Tracing the mutations of a minibinder against an Hpt domain protein

The target was an Hpt domain-containing protein from a Chitinophagaceae bacterium, and the sequence used may represent one domain of it. Its site was an almost entirely helical surface, and the starting binder was a 70-residue minibinder with two helices.

Target sequence: MSEDLIDYSFLEELSGGAPQYKYDILGIFLDTMNEGLHNLANHITSDDFEAIEKQAHALKSPSGIVKVKGMHEIFQKIEHLGRERTGKEEIMQLFAEVQSTYQAAKPILEEERAKNEKLLDKEE

Starting binder sequence: VKRELMKRIEELERRLELFEELFLMFIDGLDDDDDDEDFREELIERFVRIFERVEDDLERVIEEYEEEEQ

A model of the two together, with the target as the first chain:
């Protein structure tokens, strides 16, 4: 059940199964999510709806590449509410949900990245 | 051998196109805010390394294909 949290099929297609590409793409995804979720939290605290919209938009597309269940839809909802400049309580609930989902996925993604790093060492 | 090499070339070209789209999605999402300049620069460098690896692989396969051409 929790092993279906992440759909790697697009990552495999994009990388062609090559460990160097998977290692790099996963790292970029993790760093982008870590930075973006931190910034989104600050924008929500500041009631900066324009920044909420832009940050949610920026996180929506990467969520389609490393497909963590539900995240793309949640960012899309946050983006919409930010564009309408309304619904801070709903935005806070959605953010709590996406943050919880990412925290569950993060160690799994980190383990997958570490696995590909070991494969690069063997190619030496 | 020539058919397999041509399939490999086509696969690498498709991968390059997908990486270009991926790059634009990540960069387009970054704001011009000053507090993210170092992150933006590092992200660009990571993608440049990816492009260089794909280009190197493509060059190698093209050279093998040309050697099979008689």
């Amino acid at each position: 059940m929790s092993e279906d949290l992440i759909d790697y099929s697009f990552l495999e297609e994009l990388s062609g199964g090559a460990p160097q590409y998977k290692y790099d793409i996963l790292g970029i995804f993790l760093d982008t999510m870590n930075e973006g979720l931190h910034n989104l939290a600050n924008h929500i605290t500041s009631d900066d709806f324009e920044a909420i919209e832009k940050q949610a938009h920026a996180l929506k597309s990467p969520s389609g590449i490393v497909k963590v269940k539900g995240m793309h839809e949640i960012f899309q909802k946050i983006e919409h509410l930010g564009r309408e400049r309304t619904g801070k309580e709903e935005i806070m609930q959605l953010f709590a949900e996406v943050q919880s989902t990412y925290q569950a996925a993060k160690p799994i993604l980190e383990e997958e990245r570490a696995k590909n790093e070991k494969l690069l060492d063997k190619e030496e | 051998v020539k058919r397999e090499l041509m399939k490999r070339i086509e696969e690498l070209e498709r991968r390059l196109e997908l990486f270009e789209e991926l790059f634009l999605m990540f960069i387009d999402g970054l704001d011009d805010d000053d507090d993210d300049e170092d992150f933006r620069e590092e992200l660009i460098e990571r993608f440049v390394r990816i492009f260089e690896r794909v280009e190197d692989d493509l060059e190698r396969v093209i050279e093998e294909y040309e050697e099979e051409e008689q």

At the site, the target offered nonpolar and aromatic side chains, including L14, Y21, I25, I28, P62 and I65, among charged ones such as D24, D31, E35 and K54. None of the binders was made or tested, so all structures and binding effects are computed predictions. Each trial applied a mutation to the best design so far.

Trial 1 made the mutation I50Y in the binder's second helix. The starting design could not be placed reliably on the target, so the isoleucine had no known partners. The mutation was predicted to be harmful and was dropped. The variant's position was also uncertain, leaving no contacts to explain the result.

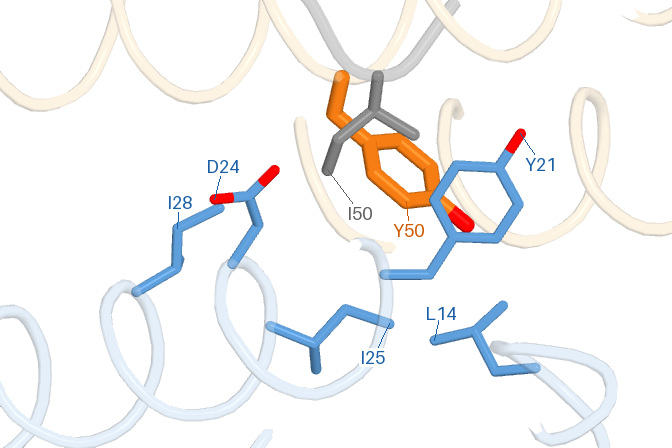
The I50Y mutation with target L14, Y21, D24, I25 and I28, showing the old side chain in gray, the new one in orange and target residues in blue. Here and below, any dashes link polar atoms that lie close in one sampled model; the text goes by what most predictions agree on, which may be fewer bonds.

In trial 2, F19L exchanged an aromatic ring in the first helix, its contacts likewise unknown, for a smaller aliphatic side chain. Predicted affinity was about the same, and F19 stayed. The binder still lacked a dependable placement.

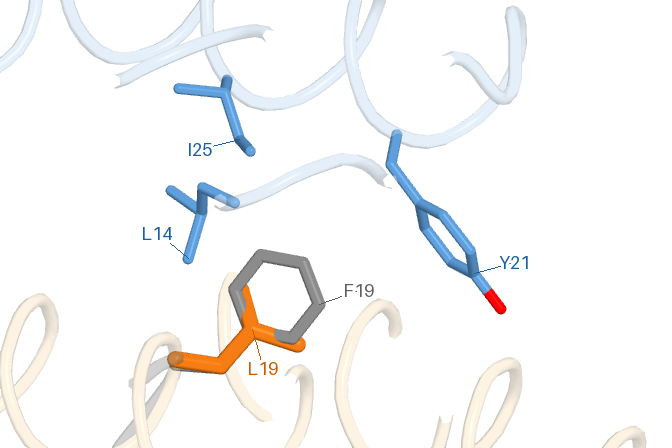
Binder mutation F19L with target L14, Y21 and I25.

Trial 3, R46K, shortened a second-helix side chain of undetermined contacts while keeping its positive charge. It was predicted to be harmless but offered no gain, so R46 remained. How the chains met was still unresolved.

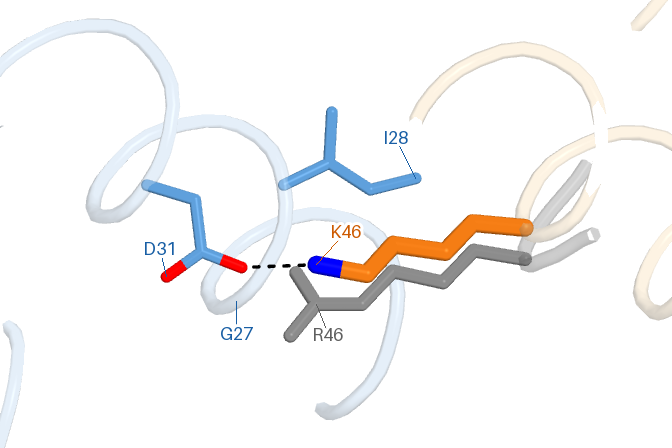
Binder mutation R46K with target G27, I28 and D31.

Trial 4 added a hydroxyl group through F39Y, at another second-helix position with no assignable partners. This was expected to hurt binding and was not kept. With neither design docked convincingly, the cause was unclear.

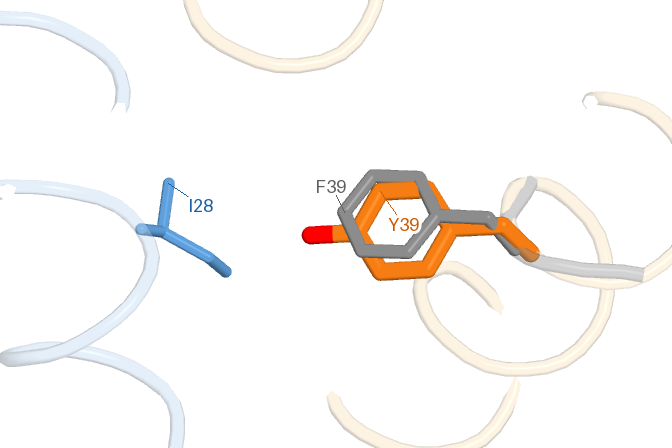
F39Y with target I28, the old binder laid onto the new pose.

In trial 5, L22F put a ring in place of a first-helix leucine whose contacts were also undefined. Predicted binding hardly changed, and L22 was retained. The larger side chain did not settle the binder's position.

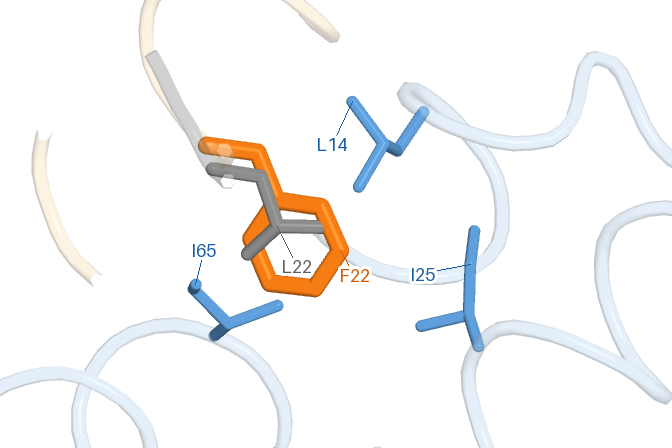
Binder mutation L22F with target L14, I25 and I65.

Trial 6, D33A, removed a negative charge from a run of aspartates at the end of the first helix. The old residue had no established partners. The variant was predicted to bind far more tightly and became the best design so far. The binder now had a credible placement, with A33 resting against target K54 and Q55. Alanine favors helices and is cheaper to shield from water than a carboxylate, so it may have both steadied this crowded acidic stretch and let it approach the target.

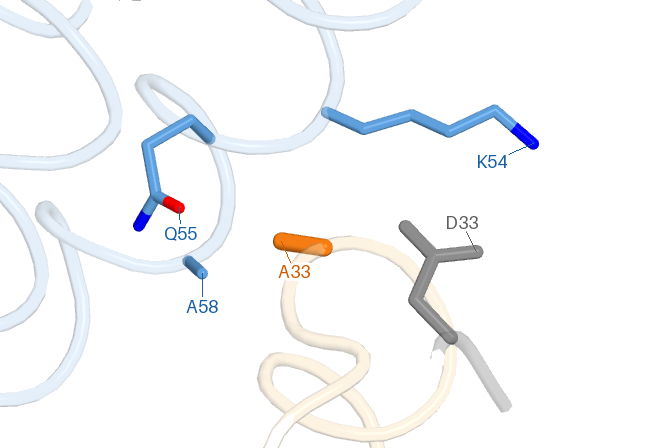
D33A with target K54, Q55 and A58, the old binder laid onto the new pose.

Trial 7 introduced R53M in the second helix, where the arginine lay against target Q20 and Y21. It was predicted to strengthen binding and was carried forward with D33A. Methionine kept those partners, and its backbone formed a hydrogen bond to target Y21. Elsewhere, binder R15 gained a hydrogen bond to the backbone of target S15, while binder R46 lost one to the backbone of target G27. A flexible, uncharged side chain probably fitted better beside the tyrosine ring.

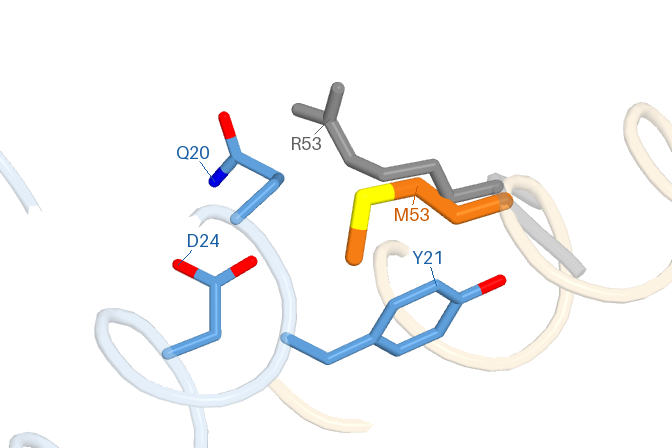
Binder mutation R53M with target Q20, Y21 and D24.

In trial 8, L30F enlarged a first-helix leucine that made no consistent contact with the target. Predicted affinity was higher, and the mutation joined D33A and R53M. The ring reached target T32 and A58, apparently bridging a gap that leucine could not. Binder D34 gained packing against target E35 and a hydrogen bond to target N39. Binder L43 shifted from target I28 to T32, and binder M25 stopped packing against target S61, suggesting that the interface adjusted around the ring.

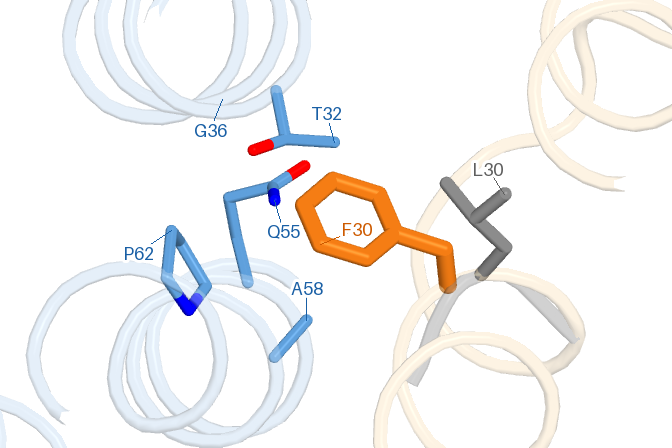
Binder mutation L30F with target T32, G36, Q55, A58 and P62.

Trial 9 made R15Q in the first helix. The arginine hydrogen-bonded to the backbone of target L14 and S15 and leaned against the serine. The variant was predicted to bind far more weakly and was discarded. Glutamine preserved the hydrogen bonds but not the packing. Binder L18 also lost target E13, and binder D34 lost its packing and hydrogen bond with target E35 and N39, although binder R14 gained a salt bridge to target E13. Hydrogen bonding alone seemed insufficient here, and arginine's reach or charge probably mattered too.

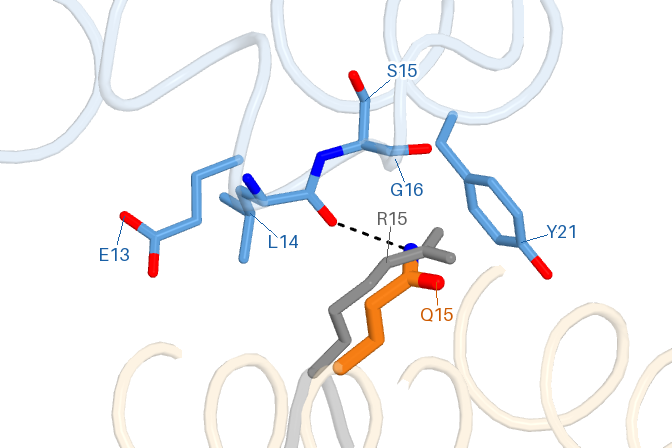
Binder mutation R15Q with target E13, L14, S15, G16 and Y21.

Trial 10, R49K, altered a second-helix residue that formed a salt bridge with target D24. The exchange was expected neither to help nor to hurt, and R49 stayed. Lysine maintained the bridge and also packed against the aspartate, suggesting that either positive side chain could serve.

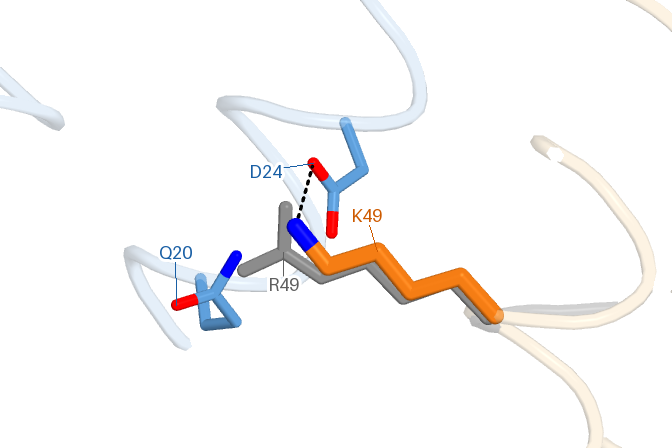
Binder mutation R49K with target Q20 and D24.

In trial 11, R46W replaced an arginine that lay on target I28 and formed a salt bridge with target D31, while sitting near the like charge of target R113. The mutation was predicted to be very harmful and was rejected. The binder could no longer be placed with confidence. Losing the salt bridge and accommodating a rigid, bulky ring probably outweighed any relief of repulsion.

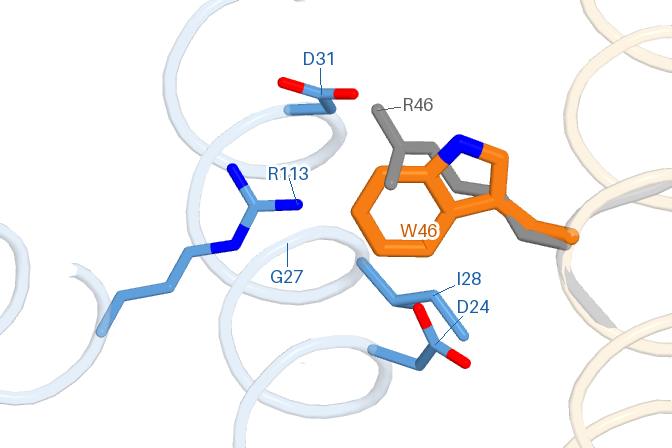
R46W with target D24, G27, I28, D31 and R113, the variant laid onto the earlier design's pose.

Trial 12 made F39V, where the binder's ring spread across target D31, T32 and E35. Predicted affinity was much lower, so F39 remained. Valine reached only target E35. Binder F30 lost target T32 and A58, and binder R15 lost its hydrogen bond to the backbone of target L14. New contacts from binder R14, D28 and L43 to target E13, H57 and I28, respectively, did not compensate. The short, branched valine likely covered too little surface to keep this end of the binder seated.

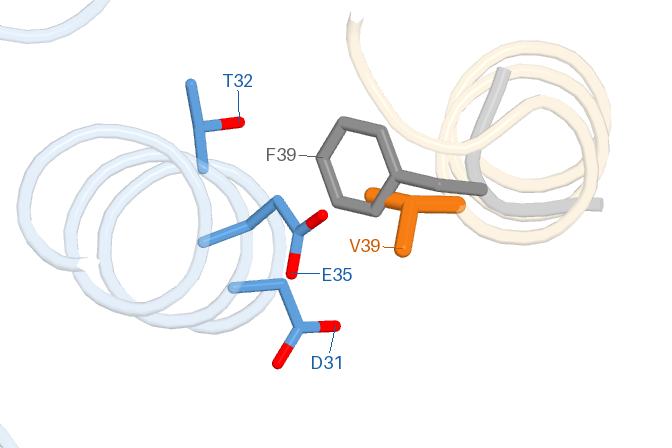
Binder mutation F39V with target D31, T32 and E35.

Trial 13, V54M, lengthened a second-helix residue that touched target Y21 and hydrogen-bonded to it through its own backbone. Predicted binding was essentially unchanged, and the mutation was not adopted. Methionine made the same contacts, although binder F19 lost touch with target Y21. The extra length apparently added nothing useful.

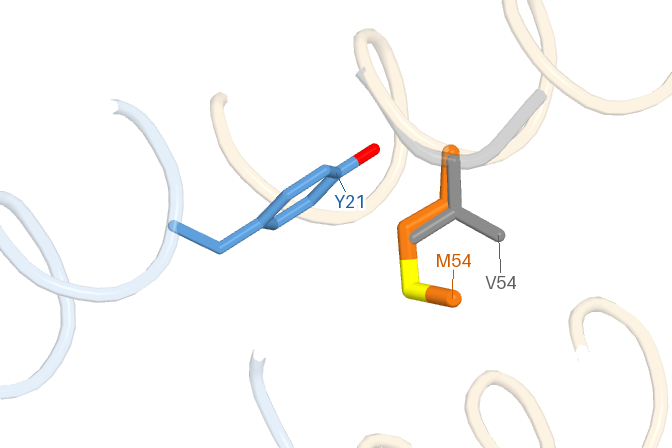
Binder mutation V54M with target Y21.

Trial 14 tried V54L at the same valine beside target Y21. It too was predicted to be harmless without being helpful, and V54 stayed. Leucine preserved the packing and hydrogen bond, and binder F19 again parted from the tyrosine. The tolerance may reflect how little a backbone hydrogen bond depends on the side chain.

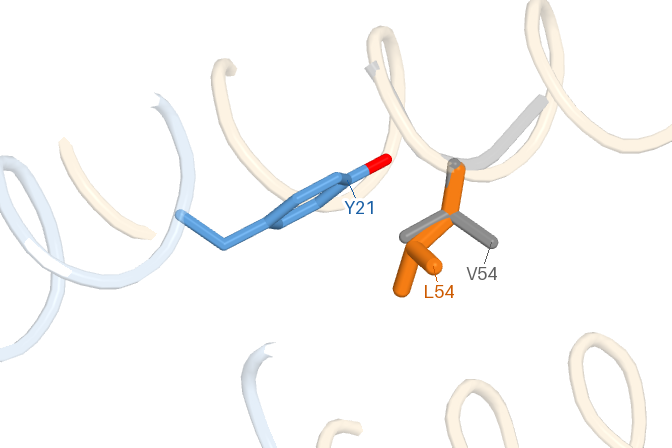
Binder mutation V54L with target Y21.

In trial 15, F19I replaced the first-helix ring that now nestled among target L14, Y21 and I25. This was predicted to weaken binding and was set aside. Isoleucine only grazed target L14, and binder L18 lost that residue, while binder M25 gained packing against target S61. The shorter side chain seemed unable to fill the hydrophobic patch. F19L had been neutral, but in a design with no reliable placement, so it did not establish whether leucine would serve here.

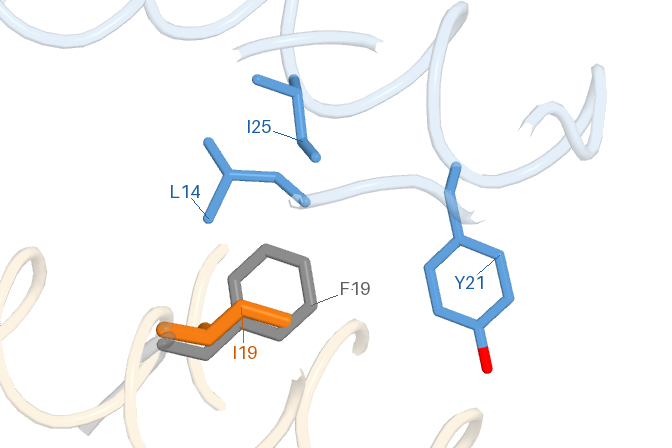
Binder mutation F19I with target L14, Y21 and I25.

Trial 16 made L22Y, where the binder's leucine contacted target L14 and I65. The variant was predicted to bind more weakly, and L22 was kept. Tyrosine retained target I65 but traded target L14 for F10, and binder R14 gained a salt bridge to target E13. Its bulk or polar hydroxyl may have suited this nonpolar surface poorly. The neutral L22F trial predated a defined interface and could not separate these explanations.

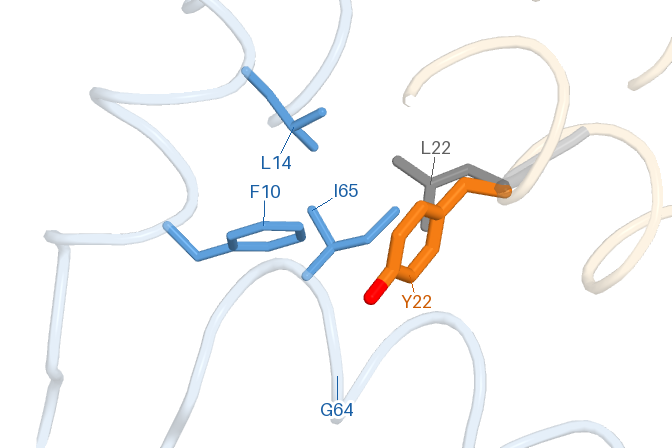
Binder mutation L22Y with target F10, L14, G64 and I65.

Trial 17, L43A, trimmed a second-helix leucine that rested on target T32. The mutation was expected to hurt greatly and was dropped. No trustworthy arrangement of the complex remained. The leucine's modest contact hardly explained so large an effect, though it may also have supported nearby binder side chains such as F39 and F47.

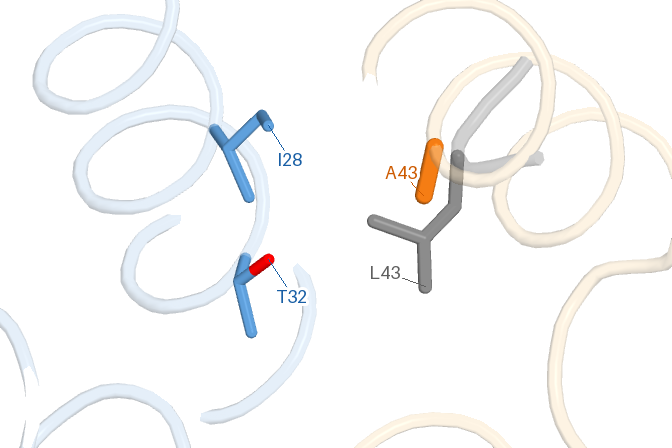
Binder mutation L43A with target I28 and T32.

In trial 18, L18F enlarged a first-helix residue lying against target E13 and L14. Predicted affinity was far lower, so the leucine stayed. The ring kept target L14 and met target F10 instead of E13. Binder R15 gained contact with target Y21, but binder L22 lost target L14, binder M25 lost its backbone hydrogen bond to target S61, and binder A33 lost target K54. Losses so far along the helix suggested that the added bulk shifted it as a whole.

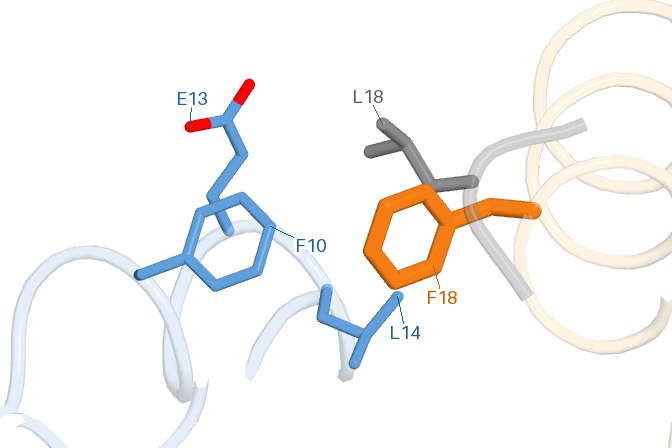
Binder mutation L18F with target F10, E13 and L14.

Trial 19, M53R, restored the original arginine where methionine packed against target Q20 and Y21 and made a backbone hydrogen bond to the tyrosine. It was predicted to weaken binding greatly and was not kept. Arginine retained the packing and hydrogen-bonded to target Q20, but the backbone bond disappeared. Binder L18 lost target E13, and target S61 lost its hydrogen bond with binder M25 and its packing with binder F26. Binder R15 and M25 gained contacts with target Y21 and I65, respectively. As in trial 7, methionine appeared to seat the binder better against the tyrosine.

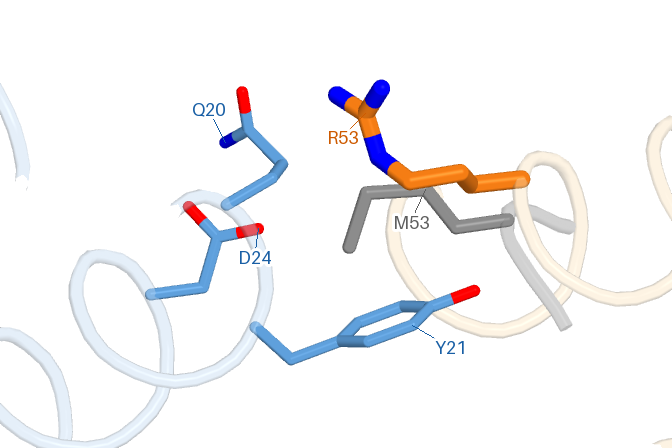
Binder mutation M53R with target Q20, Y21 and D24.

The best design overall carried L30F, D33A and R53M. It had a confidently modelled interface and was predicted to bind far more tightly than the starting design.

Final binder sequence: VKRELMKRIEELERRLELFEELFLMFIDGFDDADDDEDFREELIERFVRIFEMVEDDLERVIEEYEEEEQ

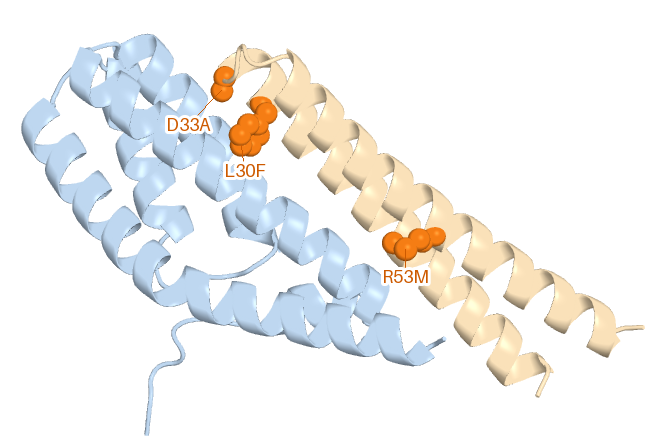
The whole final complex, with the target in pale blue, the binder in pale orange and side chains that differ from the start as orange spheres.

For this target, the predictions favored two helices presenting a closely fitted hydrophobic face. On the binder's first helix, that meant leucines at 18 and 22 and phenylalanine at 19 around target L14, phenylalanine at 30 reaching target T32 and A58, and a small, uncharged alanine at 33. On the second, it meant phenylalanine at 39 and leucine at 43 by target T32, and methionine at 53 against target Y21. Binder F26, F47 and I50 extended this face in the model, though none was varied once the interface was defined.

Among the binder's polar positions, the predictions favored arginine at 15 against the target's backbone, arginine at 46 opposite target D31, and either arginine or lysine at 49 opposite target D24. Binder position 54 accepted valine, leucine or methionine. The changes to avoid in the binder, by the same predictions, were restoring aspartate at 33 or arginine at 53, shortening the side chains at 15, 19, 39 or 43, and introducing phenylalanine at 18, tyrosine at 22 or tryptophan at 46.